# Side-chain replacements in a nanobody designed against 5-formyltetrahydrofolate cyclo-ligase

Target, 5-formyltetrahydrofolate cyclo-ligase from Gammaproteobacteria: MNSALKNQLRQSLRARRRQILPDQQHLAAQQLMRRVIKLSAYRRASHIAAYTASDGEISPEYLLRHAGLQKKRCYLPRIHLGGAGQKRMSFQRYYPRQTLRQNRYGIGEPAGLRYCAIAPAQLDIVLLPLAGFDKNGGRLGMGGGFYDRCFAFKKRSAQQKPLLIGIAHHCQEVSALPVDKWDIGLDMIITDRAVIIPKRGRGKA

Starting nanobody (VHH): QLQLVESGGGLVQAGGSMRLSCAASRNVTDYVVGWHRQAPGKQRELVAKIYDDITNYADSVKGRFTISRDNTKNTVYLQMNSLKVEDTAVYYCAAYSIGDSRQYWGQGTQVTVSS

A model of the two together, with the target as the first chain:
Amino acid sequence: MNSALKNQLRQSLRARRRQILPDQQHLAAQQLMRRVIKLSAYRRASHIAAYTASDGEISPEYLLRHAGLQKKRCYLPRIHLGGAGQKRMSFQRYYPRQTLRQNRYGIGEPAGLRYCAIAPAQLDIVLLPLAGFDKNGGRLGMGGGFYDRCFAFKKRSAQQKPLLIGIAHHCQEVSALPVDKWDIGLDMIITDRAVIIPKRGRGKA
Amino acid sequence: QLQLVESGGGLVQAGGSMRLSCAASRNVTDYVVGWHRQAPGKQRELVAKIYDDITNYADSVKGRFTISRDNTKNTVYLQMNSLKVEDTAVYYCAAYSIGDSRQYWGQGTQVTVSS
């Protein structure tokens, strides 16, 4: 699937997601939390990265509140522009109800506590938003490649952590997605209705 | 090393039921454990898998097969109901830890469904 076809699919799936009513979004966010907190990997985790929901994405807000009450440390992504326009992502410590500021992509970020970042390899669980997915673990990301670049080390190191969990509404499922060699492999996909364990080797070299 | 031993296969009439067992040599609580099958002349296909309390099924067996586990016995079960001739295959148990490249397989057990 070429880049133009992927962009068309993203637009279609985002339009589908935008039709989800506010009450349905609220219930979906609760269902997401209920599925994640049942995982043994979640119960053992101390460092959890999530995201700030935008553009109709299913929200991890209830999960982040639960993690905070369980004394787990939570992190949100922050996008950095380097002096040459290079884009990188770090994970910054987040406390529930902390003030968030929108970045150039319209995504809320922690308000800039400069020394609260965690190295990606030290995270136990990373929840990342998907534009689309299939039952075999194929995924369609936001198009920026930030997660793929940030976690590329997992492809080379055979490192078990962090557990990479793709997050989406169930309506973002498609029948099949091609795997690009640059894509990181997901360990799970969790929706408001299901937990999917991808086939072994999907999205890995 | 993890060893997996399947049992419970055999001959059954179409419409009948059968239960397969996969006994693990040690605790598999944090493993994805699944049943695969290979019919004559076909490629091995996933039938069902379980991780923690989460189950997934191939569309061809949904509603007829149920995967479950008993952690006190280190055993995963496949309950097969409403069996069809096309369910005839060698059934293999397989397990892996999420994020690990190594996958463990049993020797397989034959299931034959006669009309």
């Amino acid at each position: 699937m070429n880049s133009a076809l992927k962009n068309q699919l993203r637009q279609s799936l985002r339009a589908r997601r935008r039709q989800i009513l506010p009450d349905q979004q609220h219930l979906a966010a609760q269902q997401l939390m209920r599925r994640v907190i049942k995982l043994s990997a979640y119960r053992r985790a101390s460092h959890i990265a999530a995201y700030t929901a935008s553009d109709g994405e299913i929200s991890p807000e209830y999960l982040l509140r639960h993690a905070g009450l369980q004394k787990k440390r939570c992190y949100l992504p922050r996008i950095h522009l380097g002096g040459a326009g290079q884009k990188r992502m770090s994970f910054q410590r987040y406390y529930p109800r902390q003030t968030l500021r929108q970045n150039r992509y319209g995504i809320g970020e922690p308000a800039g506590l400069r020394y609260c970042a965690i190295a990606p390899a030290q995270l136990d669980i990373v929840l990342l938003p998907l534009a689309g997915f299939d039952k075999n673990g194929g995924r369609l990301g936001m198009g920026g490649g930030f997660y793929d670049r940030c976690f590329a080390f997992k492809k080379r190191s055979a490192q078990q952590k962090p557990l990479l969990i793709g997050i989406a509404h169930h309506c973002q499922e498609v029948s099949a997605l091609p795997v690009d060699k640059w894509d990181i492999g997901l360990d799970m996909i969790i929706t408001d209705r299901a937990v999917i364990i991808p086939k072994r080797g999907r999205g890995k070299a | 090393q993890l060893q997996l031993v399947e049992s419970g296969g055999g001959l059954v009439q179409a419409g009948g039921s059968m239960r397969l067992s996969c006994a693990a040599s040690r605790n598999v609580t944090d493993y994805v454990v699944g049943w695969h099958r290979q019919a004559p002349g076909k490629q091995r296909e996933l039938v069902a898998k379980i991780y923690d309390d989460i189950t997934n099924y191939a569309d061809s067996v949904k509603g007829r097969f149920t995967i479950s586990r008993d952690n006190t016995k280190n055993t995963v079960y496949l309950q097969m109901n409403s069996l069809k001739v096309e369910d005839t295959a060698v059934y293999y148990c397989a397990a892996y830890s999420i994020g690990d490249s190594r996958q463990y397989w049993g020797q397989g057990t034959q299931v034959t469904v006669s009309s």

The site combines helical target residues (Ser40, Arg44), strand residues (Leu163, Met188) and loops carrying Gln160, Asp187 and the stretch from Val195 to Arg200. Numbering is sequential along each chain and follows no antibody scheme. Every structure and binding outcome described here is computed, not measured. Each variant is made from the running best, initially the starting nanobody, and compared with it.

## 1. R102Q

Binder Arg102, in CDR3, only grazes target Arg200. Its replacement by glutamine comes out behind in the prediction. The variant has no reliable pose, and so slight an original contact does not explain the loss.

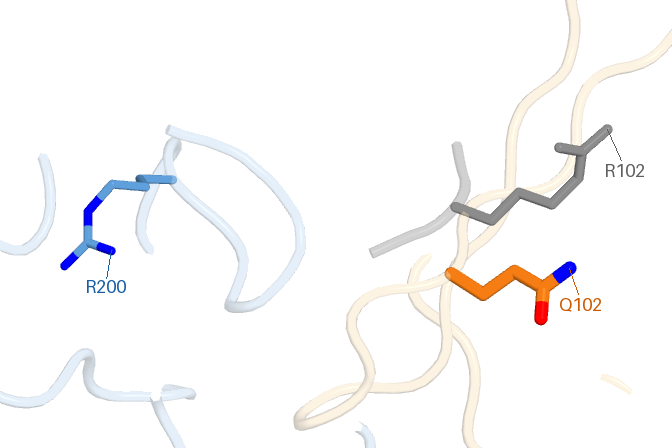
R102Q beside target Arg200, with the old side chain gray, the new one orange and target residues blue. These views use one predicted model apiece and draw its polar contacts as dashes; the text follows the consensus of the predictions, so the two can differ.

## 2. D52Y and G99Y

Tyrosines replace CDR2 Asp52, which hydrogen-bonds to the backbone of target Ser40, and CDR3 Gly99, which brushes target Gln159, Gln160 and Asp187. Predicted affinity decreases. The nanobody cannot be placed with confidence, and either bulky ring might crowd the interface.

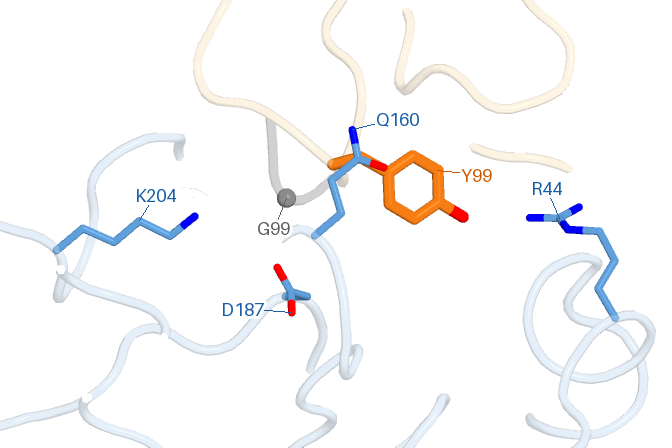
G99Y laid onto the earlier design's pose, with target Arg44, Gln160, Asp187 and Lys204.

## 3. K49R and Y51F

In CDR2, Lys49 lies against target Ile197 and hydrogen-bonds to its backbone, while Tyr51 rests on target Met188 and Ile197. The variant with arginine and phenylalanine is inferior by the score. Its pose is uncertain. Although both replacements are conservative, the broader guanidinium group or the missing hydroxyl may disturb the fit.

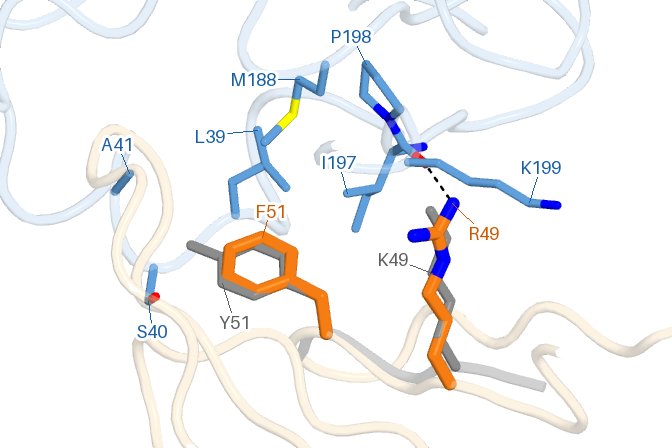
K49R and Y51F near target Ser40, Met188, Ile197 and Pro198.

## 4. I98R

Arginine replaces CDR3 Ile98, which sits against target Leu163 and Asp187. The change is predicted to diminish binding, and no dependable pose emerges. Despite the nearby aspartate, a long charged side chain probably suits this largely nonpolar patch less well than isoleucine does.

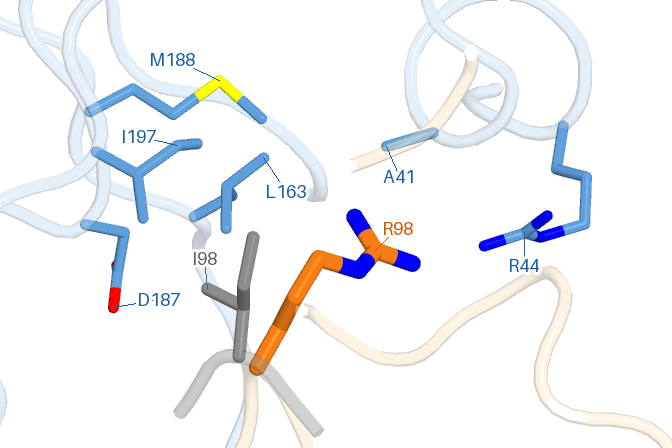
I98R laid onto the earlier design's pose, with target Leu163, Asp187, Met188 and Ile197.

## 5. Y96R

Arginine replaces CDR3 Tyr96, which leans on target Arg200. Predicted affinity increases, and this variant becomes the running best.

Binder Arg96 still lies against target Arg200 and adds a hydrogen bond to the backbone of target Pro198. Meanwhile, the backbones of binder Asp100 and Ser101 lose their hydrogen bonds to that target arginine. Reaching the target backbone with a long hydrogen-bond donor appears to outweigh both these losses and the closeness of like charges.

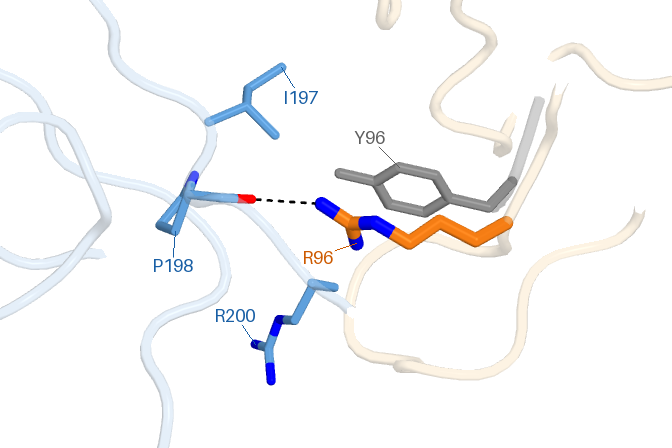
Y96R with target Ile197, Pro198 and Arg200.

## 6. V32T and R96E

CDR1 Val32, in contact with target Ile197, becomes threonine, and binder Arg96, bonded to target Pro198, becomes glutamate. The pair comes out far behind in the prediction, without a trustworthy pose. Glutamate cannot donate a hydrogen bond to a backbone carbonyl, and threonine brings a hydroxyl to a nonpolar contact, so either could contribute.

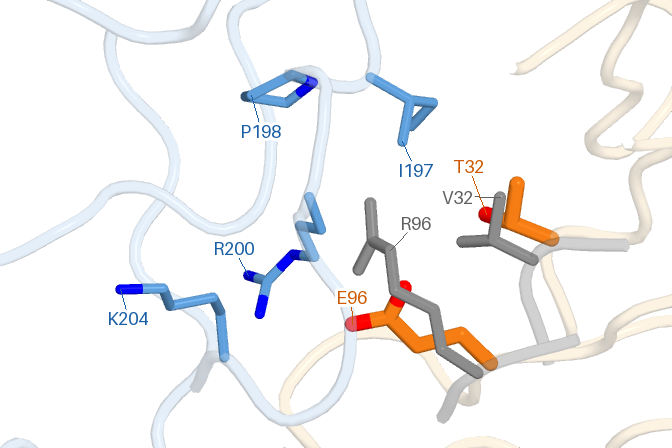
R96E and V32T with target Ile197, Pro198, Arg200 and Lys204.

## 7. D30W and S97L

CDR1 Asp30 forms a salt bridge with target Arg44, and CDR3 Ser97 hydrogen-bonds to target Gln160. With tryptophan and leucine in their places, predicted affinity decreases sharply. The binding geometry is unresolved. Both replacements trade a small polar partner for hydrophobic bulk, a plausible cost that cannot be assigned to either alone.

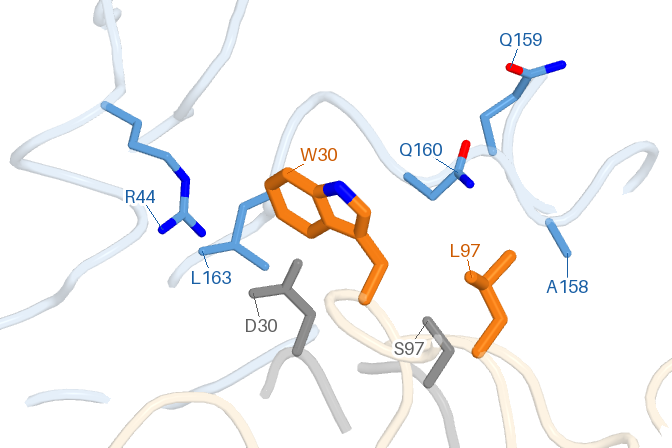
D30W and S97L near target Arg44, Gln160 and Leu163.

## 8. D52G

Glycine replaces binder Asp52, which in the running best hydrogen-bonds to both the backbone and the side chain of target Ser40. This variant is inferior by the score.

Gly52 makes no lasting contact, and binder Arg96 loses its bond to target Pro198. Binder Asp30, Ile98 and Asp100 gain contacts with target Ser40, Met188 and Gln160, respectively, but these apparently do not compensate. The shifts suggest that Asp52 helps set how the whole nanobody sits.

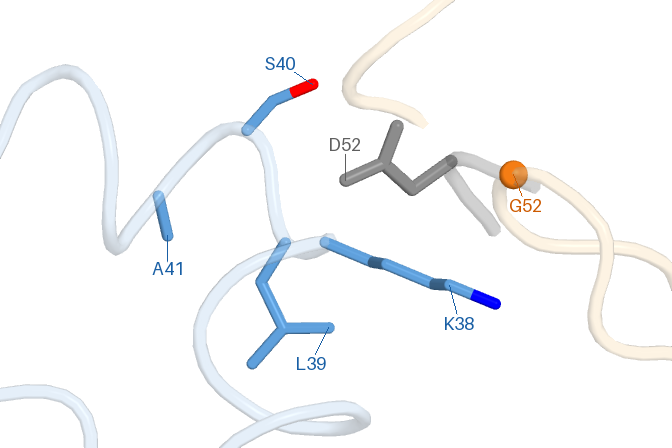
D52G with target Lys38, Leu39, Ser40 and Ala41.

## 9. N56Q

CDR2 Asn56, in marginal contact with target Val195 and Ile197, is lengthened to glutamine. The replacement is predicted to boost binding and joins Y96R in the running best. Gln56 hydrogen-bonds to the backbone of target Ile197, probably because the extra methylene brings the same amide group within reach.

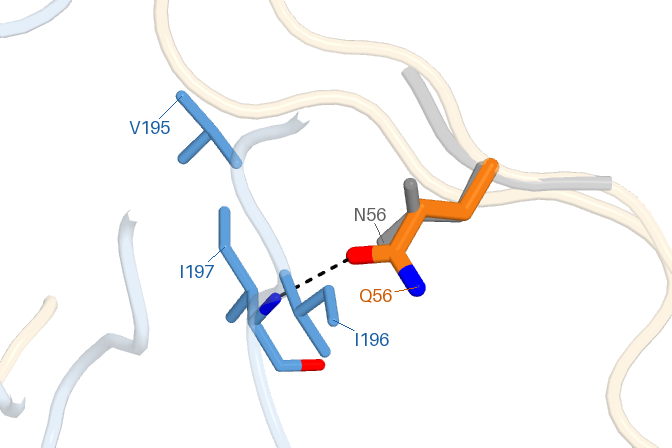
N56Q with target Val195, Ile196 and Ile197.

## 10. R96D

Aspartate replaces binder Arg96, which bonds to target Pro198 while lying close to the positive charge of target Arg200. The variant is far inferior by the score and has no reliable pose. An opposite charge might seem a natural match here, but aspartate is short and lacks a donor for the backbone carbonyl. Reach and hydrogen bonding likely matter more than charge pairing.

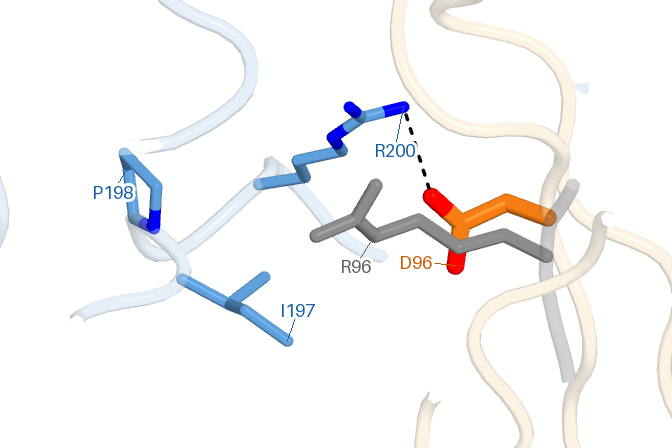
R96D with target Ile197, Pro198 and Arg200.

## 11. D52Y

Binder Asp52, the hydrogen-bond partner of target Ser40, becomes tyrosine, this time alone. Predicted affinity decreases greatly, and the placement of the nanobody is uncertain. Since glycine also falls behind here, loss of the carboxylate is the likely shared cause, with the ring perhaps adding crowding.

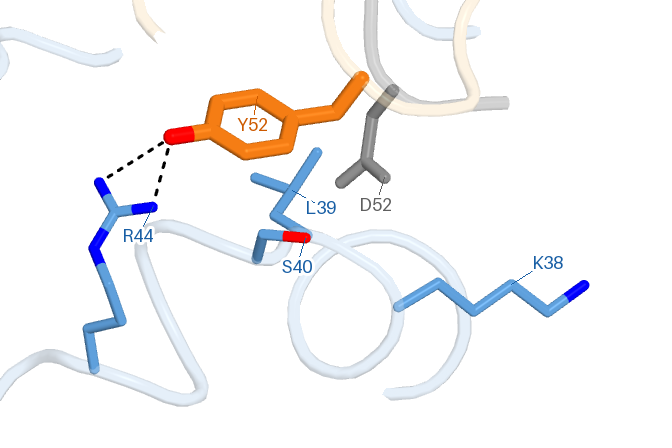
D52Y with target Lys38, Leu39, Ser40 and Arg44.

## 12. R96G

Glycine removes the side chain of binder Arg96, which contacts target Pro198 and Arg200. The variant comes out behind in the prediction. Gly96 has no persistent contact with the target, which suggests that relieving the charge repulsion is worth less than the arginine's hydrogen bond and packing.

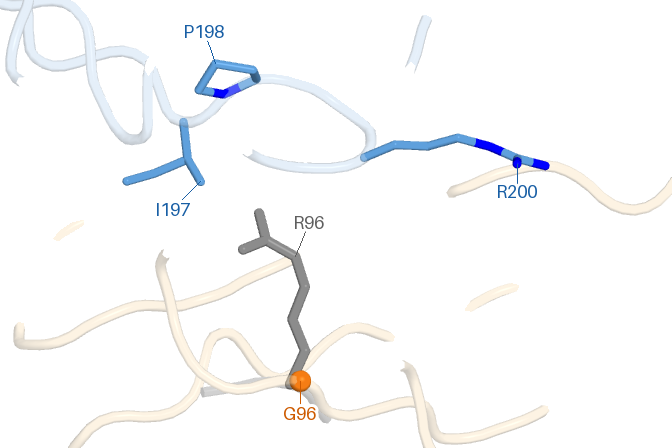
R96G with target Ile197, Pro198 and Arg200.

## 13. D100Y

Tyrosine replaces CDR3 Asp100, which only skims target Gln160 and Arg200. Predicted affinity is essentially unchanged, and the running best stands. Tyr100 settles against target Ala158, Gln159 and Gln160, but extra contact with this mostly polar stretch seems to add little.

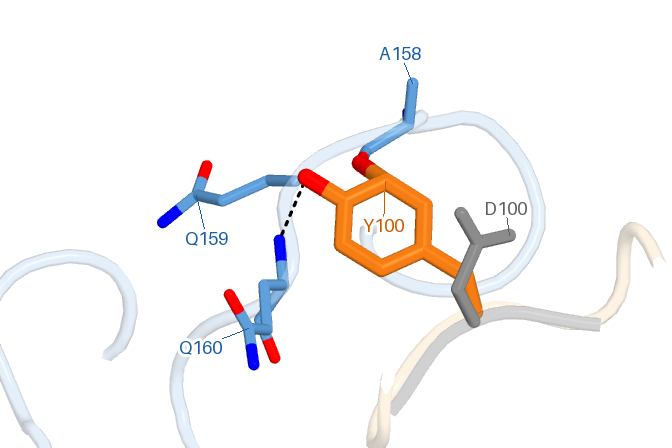
D100Y with target Ala158, Gln159 and Gln160.

## 14. T29V and D30E

In CDR1, Thr29, which has no stable target contact, becomes valine, and Asp30, paired with target Arg44, becomes glutamate. The variant comes out about level in the prediction and is not kept. Val29 remains out of steady contact, while Glu30 preserves the salt bridge and also lies along target Arg44. That pairing appears to tolerate either length of acid.

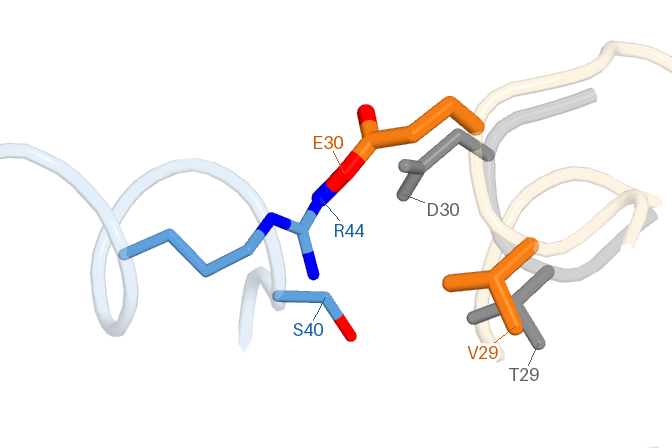
D30E and T29V with target Ser40 and Arg44.

## 15. D52G and R96T

Binder Asp52, bonded to target Ser40, becomes glycine, and binder Arg96, bonded to target Pro198, becomes threonine. Together they are predicted to diminish binding severely. No convincing pose is found. D52G alone is already unfavorable, and threonine is probably too short to stand in for arginine, so the costs may accumulate.

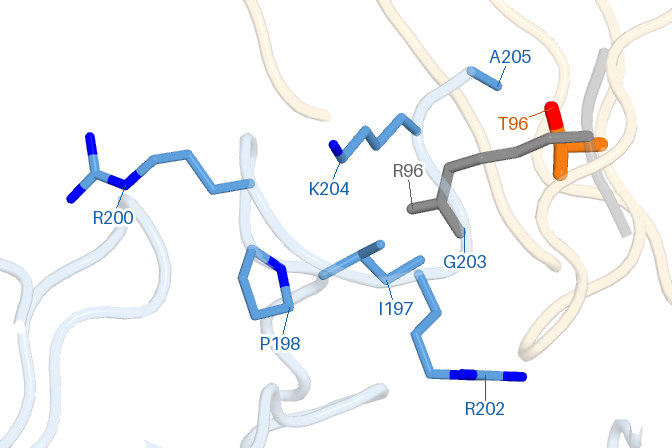
R96T near target Ile197, Pro198, Arg200 and Lys204.

## 16. D30N and D100G

Asparagine replaces binder Asp30, the salt-bridge partner of target Arg44, and glycine replaces binder Asp100, which lightly touches target Gln160 and Arg200. The variant is superior by the score and becomes the running best.

Asn30 hydrogen-bonds to target Arg44 and rests against it, Gly100 just brushes target Gln160, and binder Ile98 gains contact with target Met188. Glycine may let CDR3 settle more closely onto the nonpolar patch, although neither replacement is tested alone.

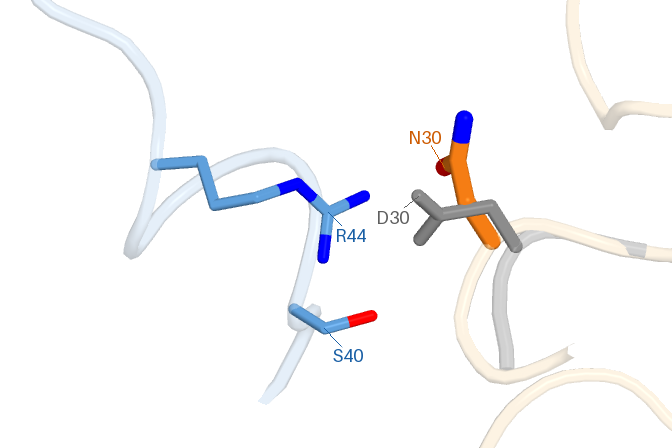
D30N with target Ser40 and Arg44.

## 17. T29I and N30D

Binder Thr29, now at the fringe of target Ser40 and Arg44, becomes isoleucine, and binder Asn30, hydrogen-bonded to target Arg44, returns to aspartate. The pair comes out ahead in the prediction and is kept. Asp30 restores the salt bridge, while Ile29 stays as peripheral as the threonine. The charge pair is a plausible source of the gain, but a contribution from isoleucine cannot be excluded.

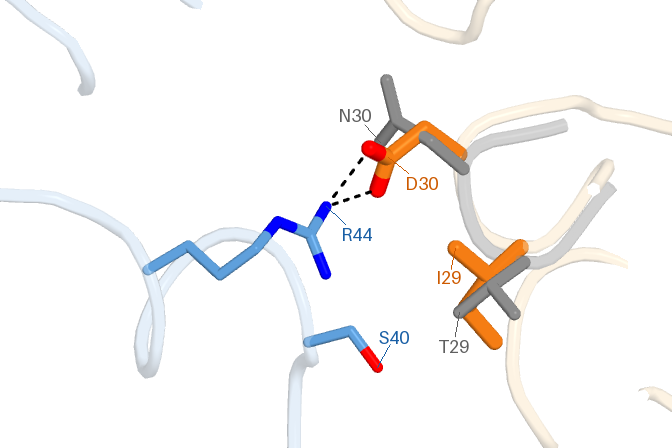
N30D and T29I with target Ser40 and Arg44.

## The best design

Variant 17 is the best overall: QLQLVESGGGLVQAGGSMRLSCAASRNVIDYVVGWHRQAPGKQRELVAKIYDDITQYADSVKGRFTISRDNTKNTVYLQMNSLKVEDTAVYYCAARSIGGSRQYWGQGTQVTVSS

It differs from the start by T29I, N56Q, Y96R and D100G, and comes out far ahead of it in the prediction, with a confidently modelled interface. In this model, binder Lys49 also bonds to the backbone of target Pro198, and framework His36 rests on target Ala205. Binder Arg96 is not among the model's clear contacts, so the case for it rests on the earlier comparisons.

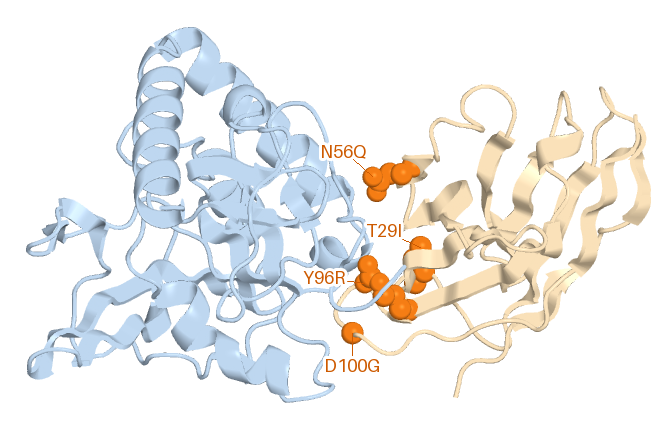
The whole final complex, with the target pale blue, the binder pale orange and side chains that differ from the start as orange spheres.

## What the predictions favor

Along the target backbone at Ile197 and Pro198, the predictions favor long hydrogen-bond donors: binder Lys49, Gln56 and Arg96. Near target Ser40 and Arg44 they favor compact polar groups, above all binder Asp52. Binder position 30 is more tolerant, with aspartate in the best design and glutamate or asparagine also able to engage target Arg44.

The target's nonpolar surface of Leu163, Met188, Val195 and Ile197 is covered by binder Tyr51, Ile54 and Ile98, while the small binder Ser97 bonds to target Gln160. Binder position 100 needs no side chain.

The predictions disfavor an acid or glycine at binder position 96, tyrosine or glycine at 52, arginine at 98 and, for unclear reasons, glutamine at 102. K49R with Y51F and D30W with S97L are disfavored as pairs. Pairing with a nearby opposite charge appears to be a poor reason to give up a backbone hydrogen bond or a nonpolar fit.